Side-chain swaps in a minibinder for a polyketide cyclase/dehydrase

The target is a polyketide cyclase/dehydrase from Actinomycetota, or possibly one domain of it: MIPVTVSIDVPQTPEQVYDFLDVMAHHERFTNHYLTDYRYSGPDRGIGSCATVTVTLGGTKTDVAIEVVEAEAPRRIVERNVSAAGRRVAHGTYTIEPLPTGGSHISFTYAWERAPLADRLLSPVVRPTMRRANRTVMQRLADELARHVSTADS

The starting design is a minibinder of 63 residues: MTPHEQLEDFFAEVHTILMSFIREYIKDVKNGDDKNEKDKREVGEGVLENIKTHDFLLSLSNQ

In silico complex, binder last:
């Protein structure tokens, strides 16, 4: 299946963005429109941080185990997602690039490593539905970054 | 379970999943959020393509 990529530009520095994203529990704040029932394990941040969640996409529900498997401050975080009793394995990659204006360009790429046959047959509806959900994730992340910086100033 | 029954179970699963995506798409259209029209159109094109795929698969299962 072809990967799904979304992006957004934010005024926060790559270090500010990375420090926020590096904490697994922070993800709930900007993903809870379609992920629920978060259960955390492992370190609070960095490689080995884990969450189990319920994903609702297109009205279907699936439990997903998420683990951070690569972390390269301040540019990159890679999550490995396992669902469907191991039949679905994917990577979610956050990439953070500095902007000439002093902010950051944040990209998130979802890439299937192993896809069930149903996912492959339904990729025409699955991929754009996921892209739309993930664009909303990016907007909500930008909103949370703005709040996080404002809170730290008060 | 026979190979025929396994195939029918798979097609029923695909149908159920596709109908869930279609219902969510129709709900989104009825709610009238036009800010992301490109994304909404891409979902709708995916719905139409997968309806054709489902009809083709159904025609094979009736052989």
């Amino acid at each position: 299946m072809i990967p799904v990529t979304v992006s957004i530009d934010v005024p926060q520095t790559p270090e500010q963005v990375y420090d926020f994203l590096d904490v697994m529990a922070h993800h709930e704040r900007f993903t809870n429109h379609y992920l629920t029932d978060y259960r955390y394990s492992g370190p609070d941040r960095g490689i080995g941080s884990c969450a189990t969640v319920t994903v609702t996409l297109g009205g279907t529900k699936t439990d997903v185990a998420i683990e951070v498997v690569e972390a390269e401050a301040p540019r990159r975080i890679v999550e490995r997602n396992v669902s469907a009793a191991g039949r679905r394995v994917a990577h979610g990659t956050y990439t953070i690039e500095p902007l000439p204006t002093g902010g950051s360009h944040i990209s998130f790429t979802y890439a299937w490593e192993r896809a069930p046959l149903a996912d492959r047959l339904l990729s025409p509806v699955v991929r754009p539905t996921m892209r739309r959900a993930n664009r909303t994730v990016m907007q909500r992340l930008a909103d949370e970054l703005a709040r996080h910086v404002s809170t730290a100033d008060s | 379970m026979t190979p025929h029954e396994q195939l029918e179970d798979f097609f029923a699963e695909v149908h159920t999943i596709l109908m869930s995506f279609i219902r969510e798409y129709i709900k989104d259209v009825k709610n009238g959020d036009d800010k992301n029209e490109k994304d909404k159109r891409e979902v709708g094109e995916g719905v139409l393509e997968n309806i054709k795929t489902h009809d083709f698969l159904l025609s094979l299962s009736n052989q």

The site centres on a helical stretch of the target, which runs from a greasy surface (Leu117, Leu121, Leu122, Pro124, Val125) to a positively charged cluster (Arg131, Arg132, Arg135). Beside it lies a turn formed by Gly58 and Gly59. The binder covers the site with two helices joined by a loop. All structures and binding effects here are computed; none has been measured.

Glutamate 42 to glutamine with glutamate 49 to tryptophan: keep or toss? Toss; predicted binding worsens sharply. In the starting design's second helix, Glu42 forms a salt bridge with the target's Arg131, and Glu49 rests against its Pro124. The new design has no reliable placement on the target. The lost charge or the bulky new ring could be responsible.

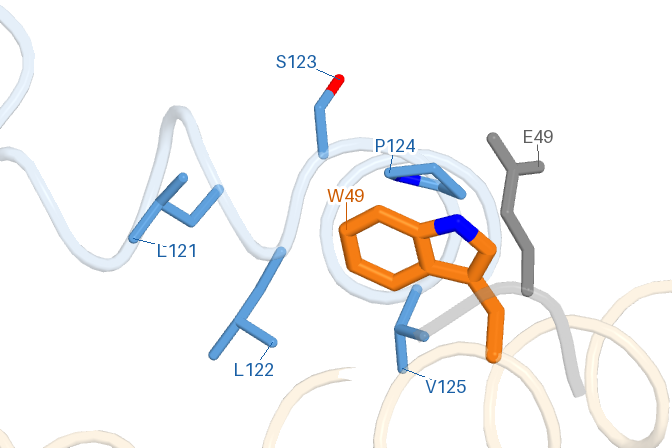
Glutamate 49 to tryptophan near the target's Leu121 to Val125, with the old side chain gray, the new one orange and target residues blue. In every panel, a dashed line is a polar contact in that particular model; a bond that most other predictions lack is treated as absent in the text.

Is binding preserved with serine 20 to valine and phenylalanine 21 to leucine? No, it is predicted to be greatly reduced. On the first helix, Ser20 only grazes the target's glycine turn, but Phe21 nestles among target residues Leu57, Gly58, Val125, Val126 and Thr129. With both swaps, no convincing complex emerges. Leucine may be too small to replace the ring, though valine, a poor helix former, could share the blame.

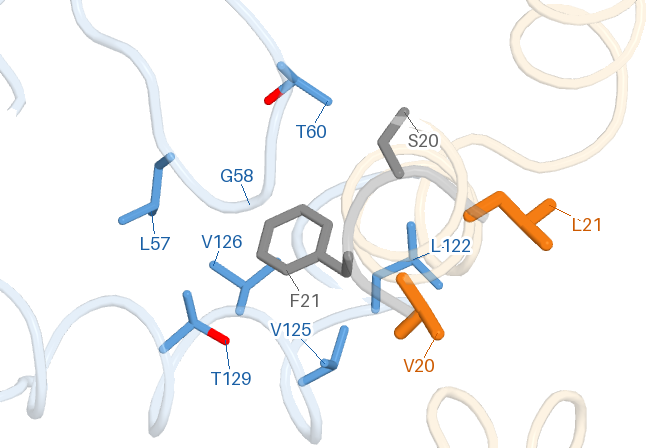
Serine 20 to valine and phenylalanine 21 to leucine, laid onto the earlier pose beside the target's Leu57, Gly58, Thr60 and Val125.

How does a design with aspartate 39 to histidine and valine 47 to leucine compare with the running best? Its predicted affinity falls far short. Both positions lie on the second helix, where Asp39 leans on the target's Arg132 and pairs with Arg135, while Val47 hardly reaches its Val125. The new contacts cannot be assigned with confidence, but a mostly neutral histidine would presumably forfeit the salt bridge.

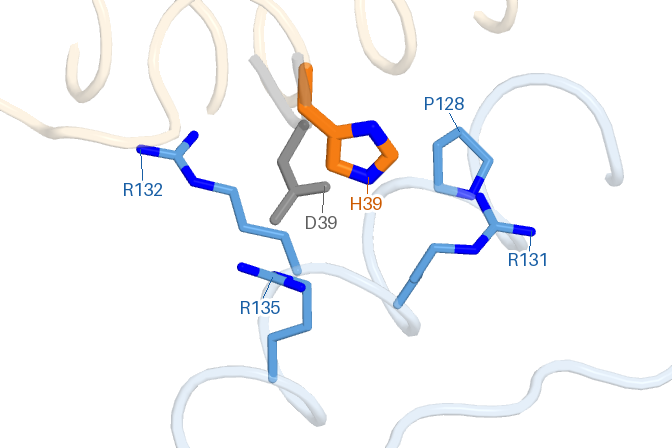
Aspartate 39 to histidine, laid onto the earlier pose near the target's Arg131, Arg132 and Arg135.

How would leucine 18 to asparagine and asparagine 50 to serine change the interaction? They are expected to weaken it severely. From different helices, the binder's Leu18 and Asn50 both meet the target's Leu122, and Asn50 also hydrogen-bonds to the target backbone at Leu121 and Val125. The altered binder finds no clear seat. Plausibly, one swap spoils a greasy contact while the other leaves too short a side chain for those bonds.

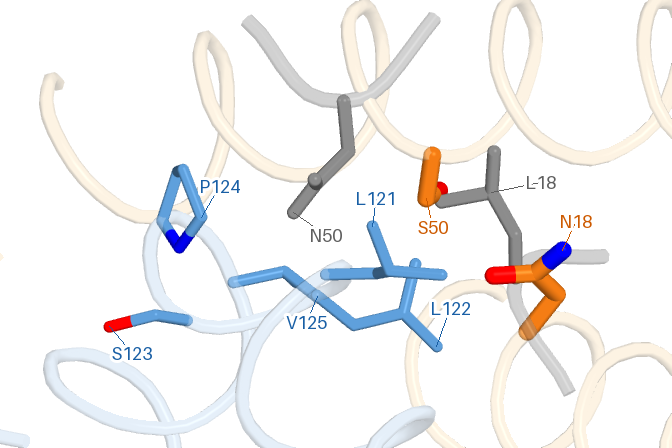
Leucine 18 to asparagine and asparagine 50 to serine beside the target's Leu121 to Val125.

Does glutamate 24 to arginine make a weaker or stronger partner? Much weaker, the prediction says. Glu24, on the first helix, lies against the target's Gly58 and Gly59, and this swap alone leaves the bound arrangement uncertain. No salt bridge is lost, so the contacts offer little explanation. A long, positive side chain may fit poorly at the turn or be unwelcome at an arginine-rich site.

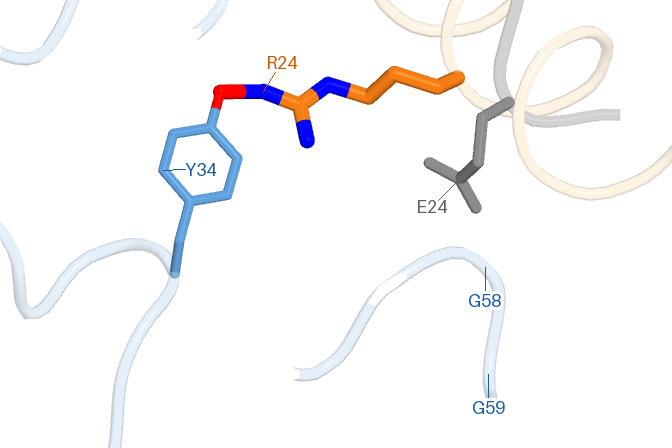
Glutamate 24 to arginine with the target's Tyr34, Gly58 and Gly59.

True or false: asparagine 36 to histidine with asparagine 50 to leucine would boost affinity. False; computed affinity drops steeply, with no trustworthy fit remaining. Asn36, in the binder's loop, merely brushes the target's Arg135, so suspicion falls on position 50. Leucine is about the size of asparagine, but its side chain cannot hydrogen-bond to the target backbone. Like the serine design, this suggests that the amide matters, although neither tests it alone.

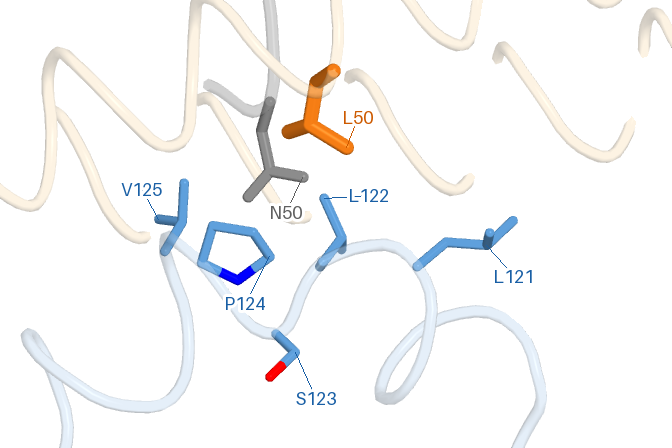
Asparagine 50 to leucine next to the target's Leu121 to Val125.

Aspartate 28 to histidine with asparagine 36 to glutamate: keep or toss? Toss; modelled binding is far worse. Asp28, late in the first helix, makes a salt bridge with the target's Arg132. After the swaps, the binder's position is unresolved. A negative charge added in the loop apparently cannot stand in for one placed directly against the arginine.

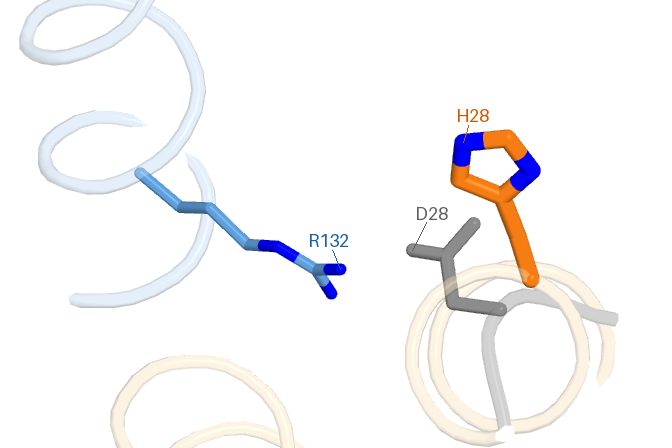
Aspartate 28 to histidine, laid onto the earlier pose beside the target's Arg132.

Is binding preserved with phenylalanine 10 to isoleucine and glycine 46 to serine? No, a large loss is predicted. Phe10, on the first helix, covers the target's Leu117, Ala118 and Leu121, while Gly46, on the second, skims its Pro124 and Val125. There is no dependable new complex to inspect. Isoleucine branches close to the backbone and may fit badly, or serine may crowd a gap that suits glycine.

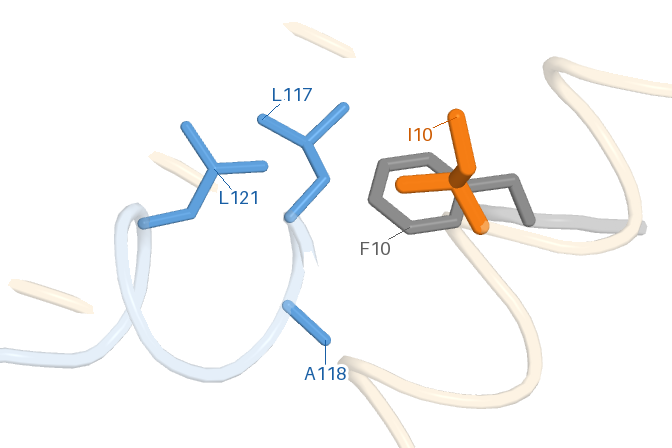
Phenylalanine 10 to isoleucine by the target's Leu117, Ala118 and Leu121.

How does a design with glutamate 24 to glutamine and valine 43 to isoleucine compare with the running best? It comes out ahead in predicted affinity, and both swaps carry forward. On the second helix, Val43 touches only the target's Pro128, whereas the larger Ile43 also reaches Thr129 and Arg132. Gln24 keeps the target's Gly58 but lets go of Gly59, and the binder's Val14 gains target Ala118. Fuller packing at 43 is a likely reason, though glutamine may contribute.

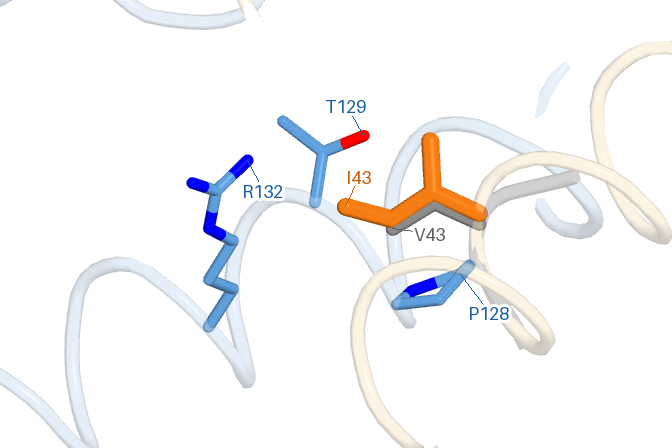
Valine 43 to isoleucine with the target's Pro128, Thr129 and Arg132.

How would isoleucine 43 to alanine change the interaction? It would weaken it drastically, by the prediction. Alanine's lone methyl group probably cannot span the target's Pro128, Thr129 and Arg132 as isoleucine does, and the binder no longer settles convincingly. Because the swap comes alone, the loss belongs to this position.

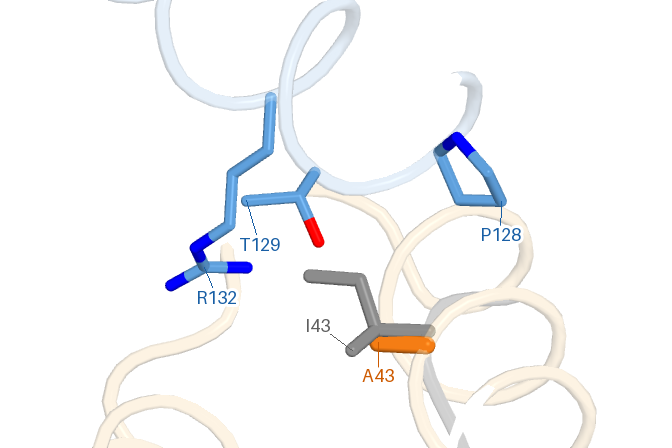
Isoleucine 43 to alanine with the target's Pro128, Thr129 and Arg132.

Is a binder with phenylalanine 21 to valine and leucine 57 to methionine a weaker or stronger partner? Far weaker in the model, which cannot place it firmly. In the running best, Phe21 sits between the target's glycine turn and helix, and the binder's own Leu57, on the second helix, meets target Leu121. Both designs that shrink Phe21 fare badly, which suggests that the ring is needed, although each carries a second swap.

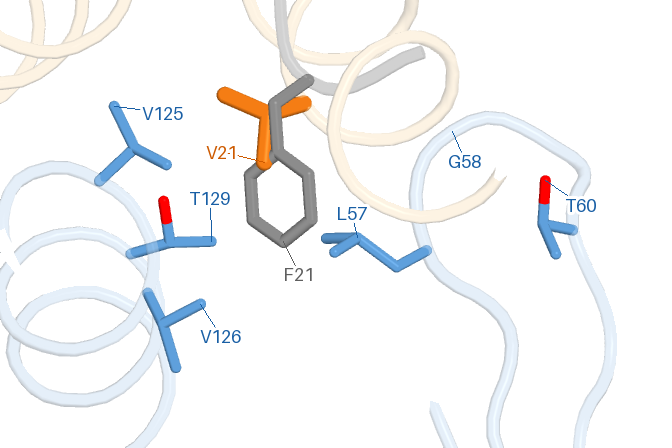
Phenylalanine 21 to valine among the target's Leu57, Gly58, Thr60, Val125, Val126 and Thr129.

True or false: aspartate 34 to phenylalanine would boost affinity. True; predicted affinity rises greatly, and this becomes the running best. Asp34, in the binder's loop, has no lasting contact with the target. Phe34 lies against the target's Arg132, and the binder's Asp33 gains a backbone hydrogen bond to the same residue. Aromatic rings pair well with arginine's flat, charged end, which may explain why phenylalanine beats an acid that has no steady partner.

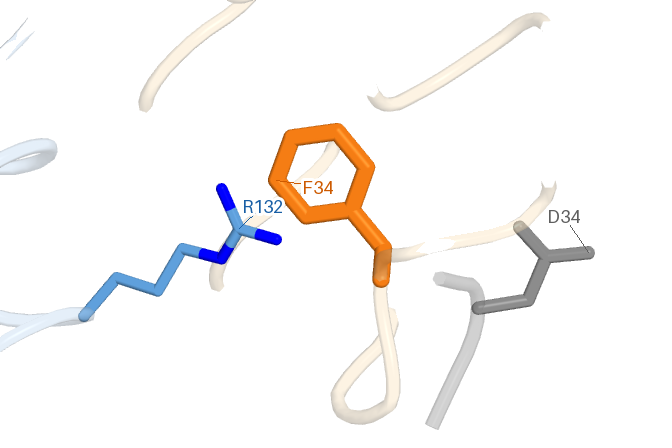
Aspartate 34 to phenylalanine beside the target's Arg132.

Phenylalanine 10 to leucine with isoleucine 43 to valine: keep or toss? Either; predicted binding is about the same, so the running best stays. Leu10 covers the same target residues as Phe10. Val43 retains the target's Pro128 but loses Thr129 and Arg132, while the binder's Glu13, Val14 and Val47 pick up target Ala118, Leu121 and Val125, respectively. Gains and losses may be cancelling.

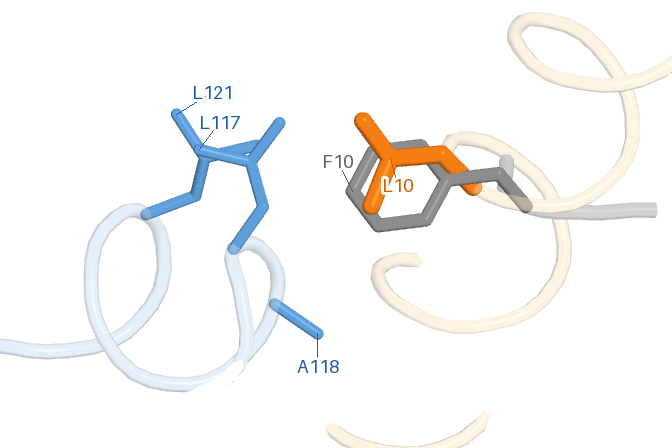
Phenylalanine 10 to leucine by the target's Leu117, Ala118 and Leu121.

Is binding preserved with phenylalanine 10 to leucine and serine 61 to valine? It is predicted to be preserved and improved, so both swaps are kept. Leu10 again holds the target's Leu117, Ala118 and Leu121. The binder's Glu13 now touches target Ala118 and forms a salt bridge with Arg87, and its Ser20 hydrogen-bonds to the target backbone at Thr60. Leucine may let the first helix settle more favorably. Position 61, near the end of the second helix, has no steady target contact before or after, so any contribution from it is unexplained.

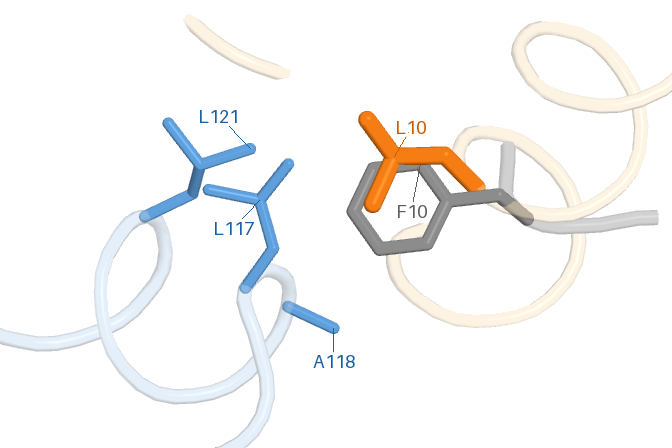
Phenylalanine 10 to leucine in this design, with the target's Leu117, Ala118 and Leu121.

How does a binder with aspartate 39 to histidine and leucine 57 to glutamate compare with the running best? It falls far behind in computed affinity, and its bound position is unclear. Histidine again removes the acid that pairs with the target's Arg135, while glutamate puts a charge where the binder's Leu57 lightly touches the greasy target Leu121. Two poor designs now share His39, pointing to that salt bridge without proving its role.

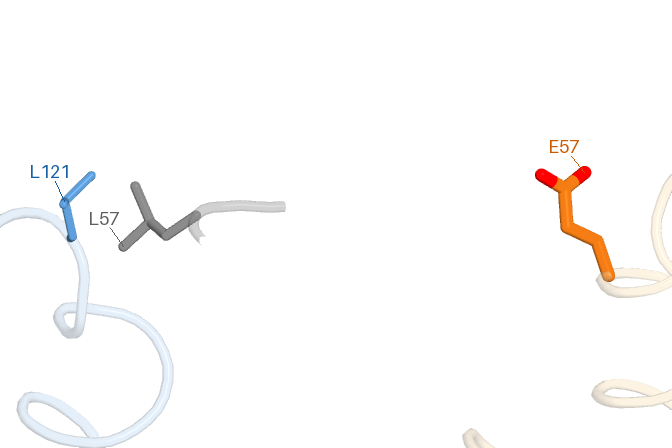
The binder's leucine 57 to glutamate, laid onto the earlier pose near the target's Leu121.

How would glutamate 49 to methionine and threonine 53 to leucine change the interaction? Hardly at all, by the prediction, so neither is carried forward. On the second helix, Met49 rests on the target's Pro124 as Glu49 does, and Leu53 meets its Leu121 as Thr53 does. Greasier side chains seem to add little here, where they reach no new partner.

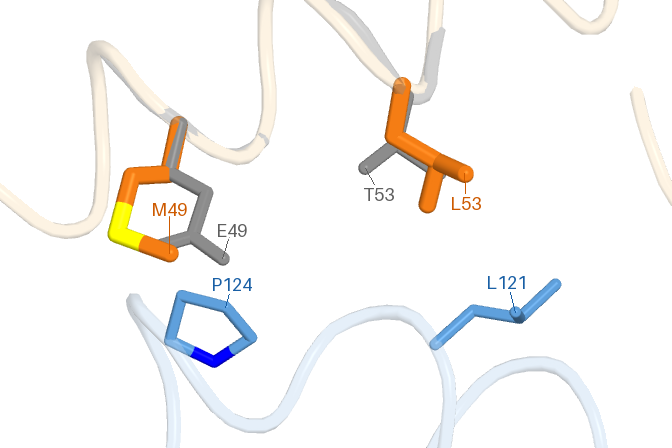
Glutamate 49 to methionine and threonine 53 to leucine with the target's Leu121 and Pro124.

The best design overall, predicted to bind far better than the start, combines phenylalanine 10 to leucine, glutamate 24 to glutamine, aspartate 34 to phenylalanine, valine 43 to isoleucine and serine 61 to valine: MTPHEQLEDLFAEVHTILMSFIRQYIKDVKNGDFKNEKDKREIGEGVLENIKTHDFLLSLVNQ

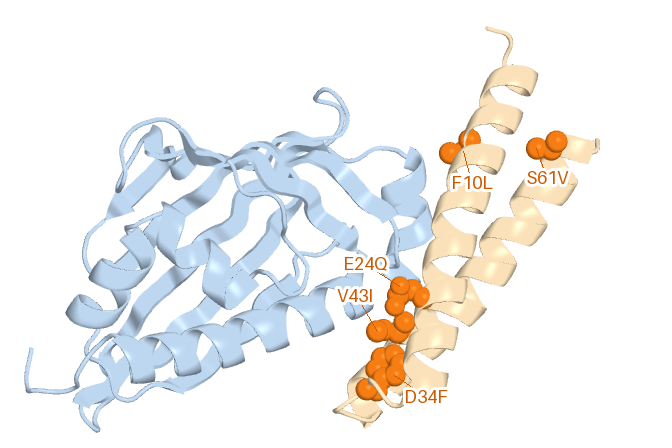
The whole final complex, with the target pale blue, the binder pale orange and the side chains that differ from the start as orange spheres.

So what does this target want from a binder? Over its greasy surface, the predictions favor nonpolar side chains at binder positions 10, 14, 17 and 18, with leucine at 10. They favor phenylalanine at 21, between the target's turn and helix, and isoleucine at 43, where valine is tolerated. Polar groups complete the fit: the binder's Asn50 and Ser20 bond to the target backbone, and its Gln24 lies against the turn. For the target's arginines, the favored design offers acids at 13, 28, 39 and 42, plus an aromatic ring at 34 against Arg132.

The clearest things to avoid, on these predictions, are arginine at binder position 24 and alanine at 43. Paired swaps also argue, less directly, against shrinking Phe21, replacing Asn50, making Leu18 polar or removing the acids that face the arginine cluster.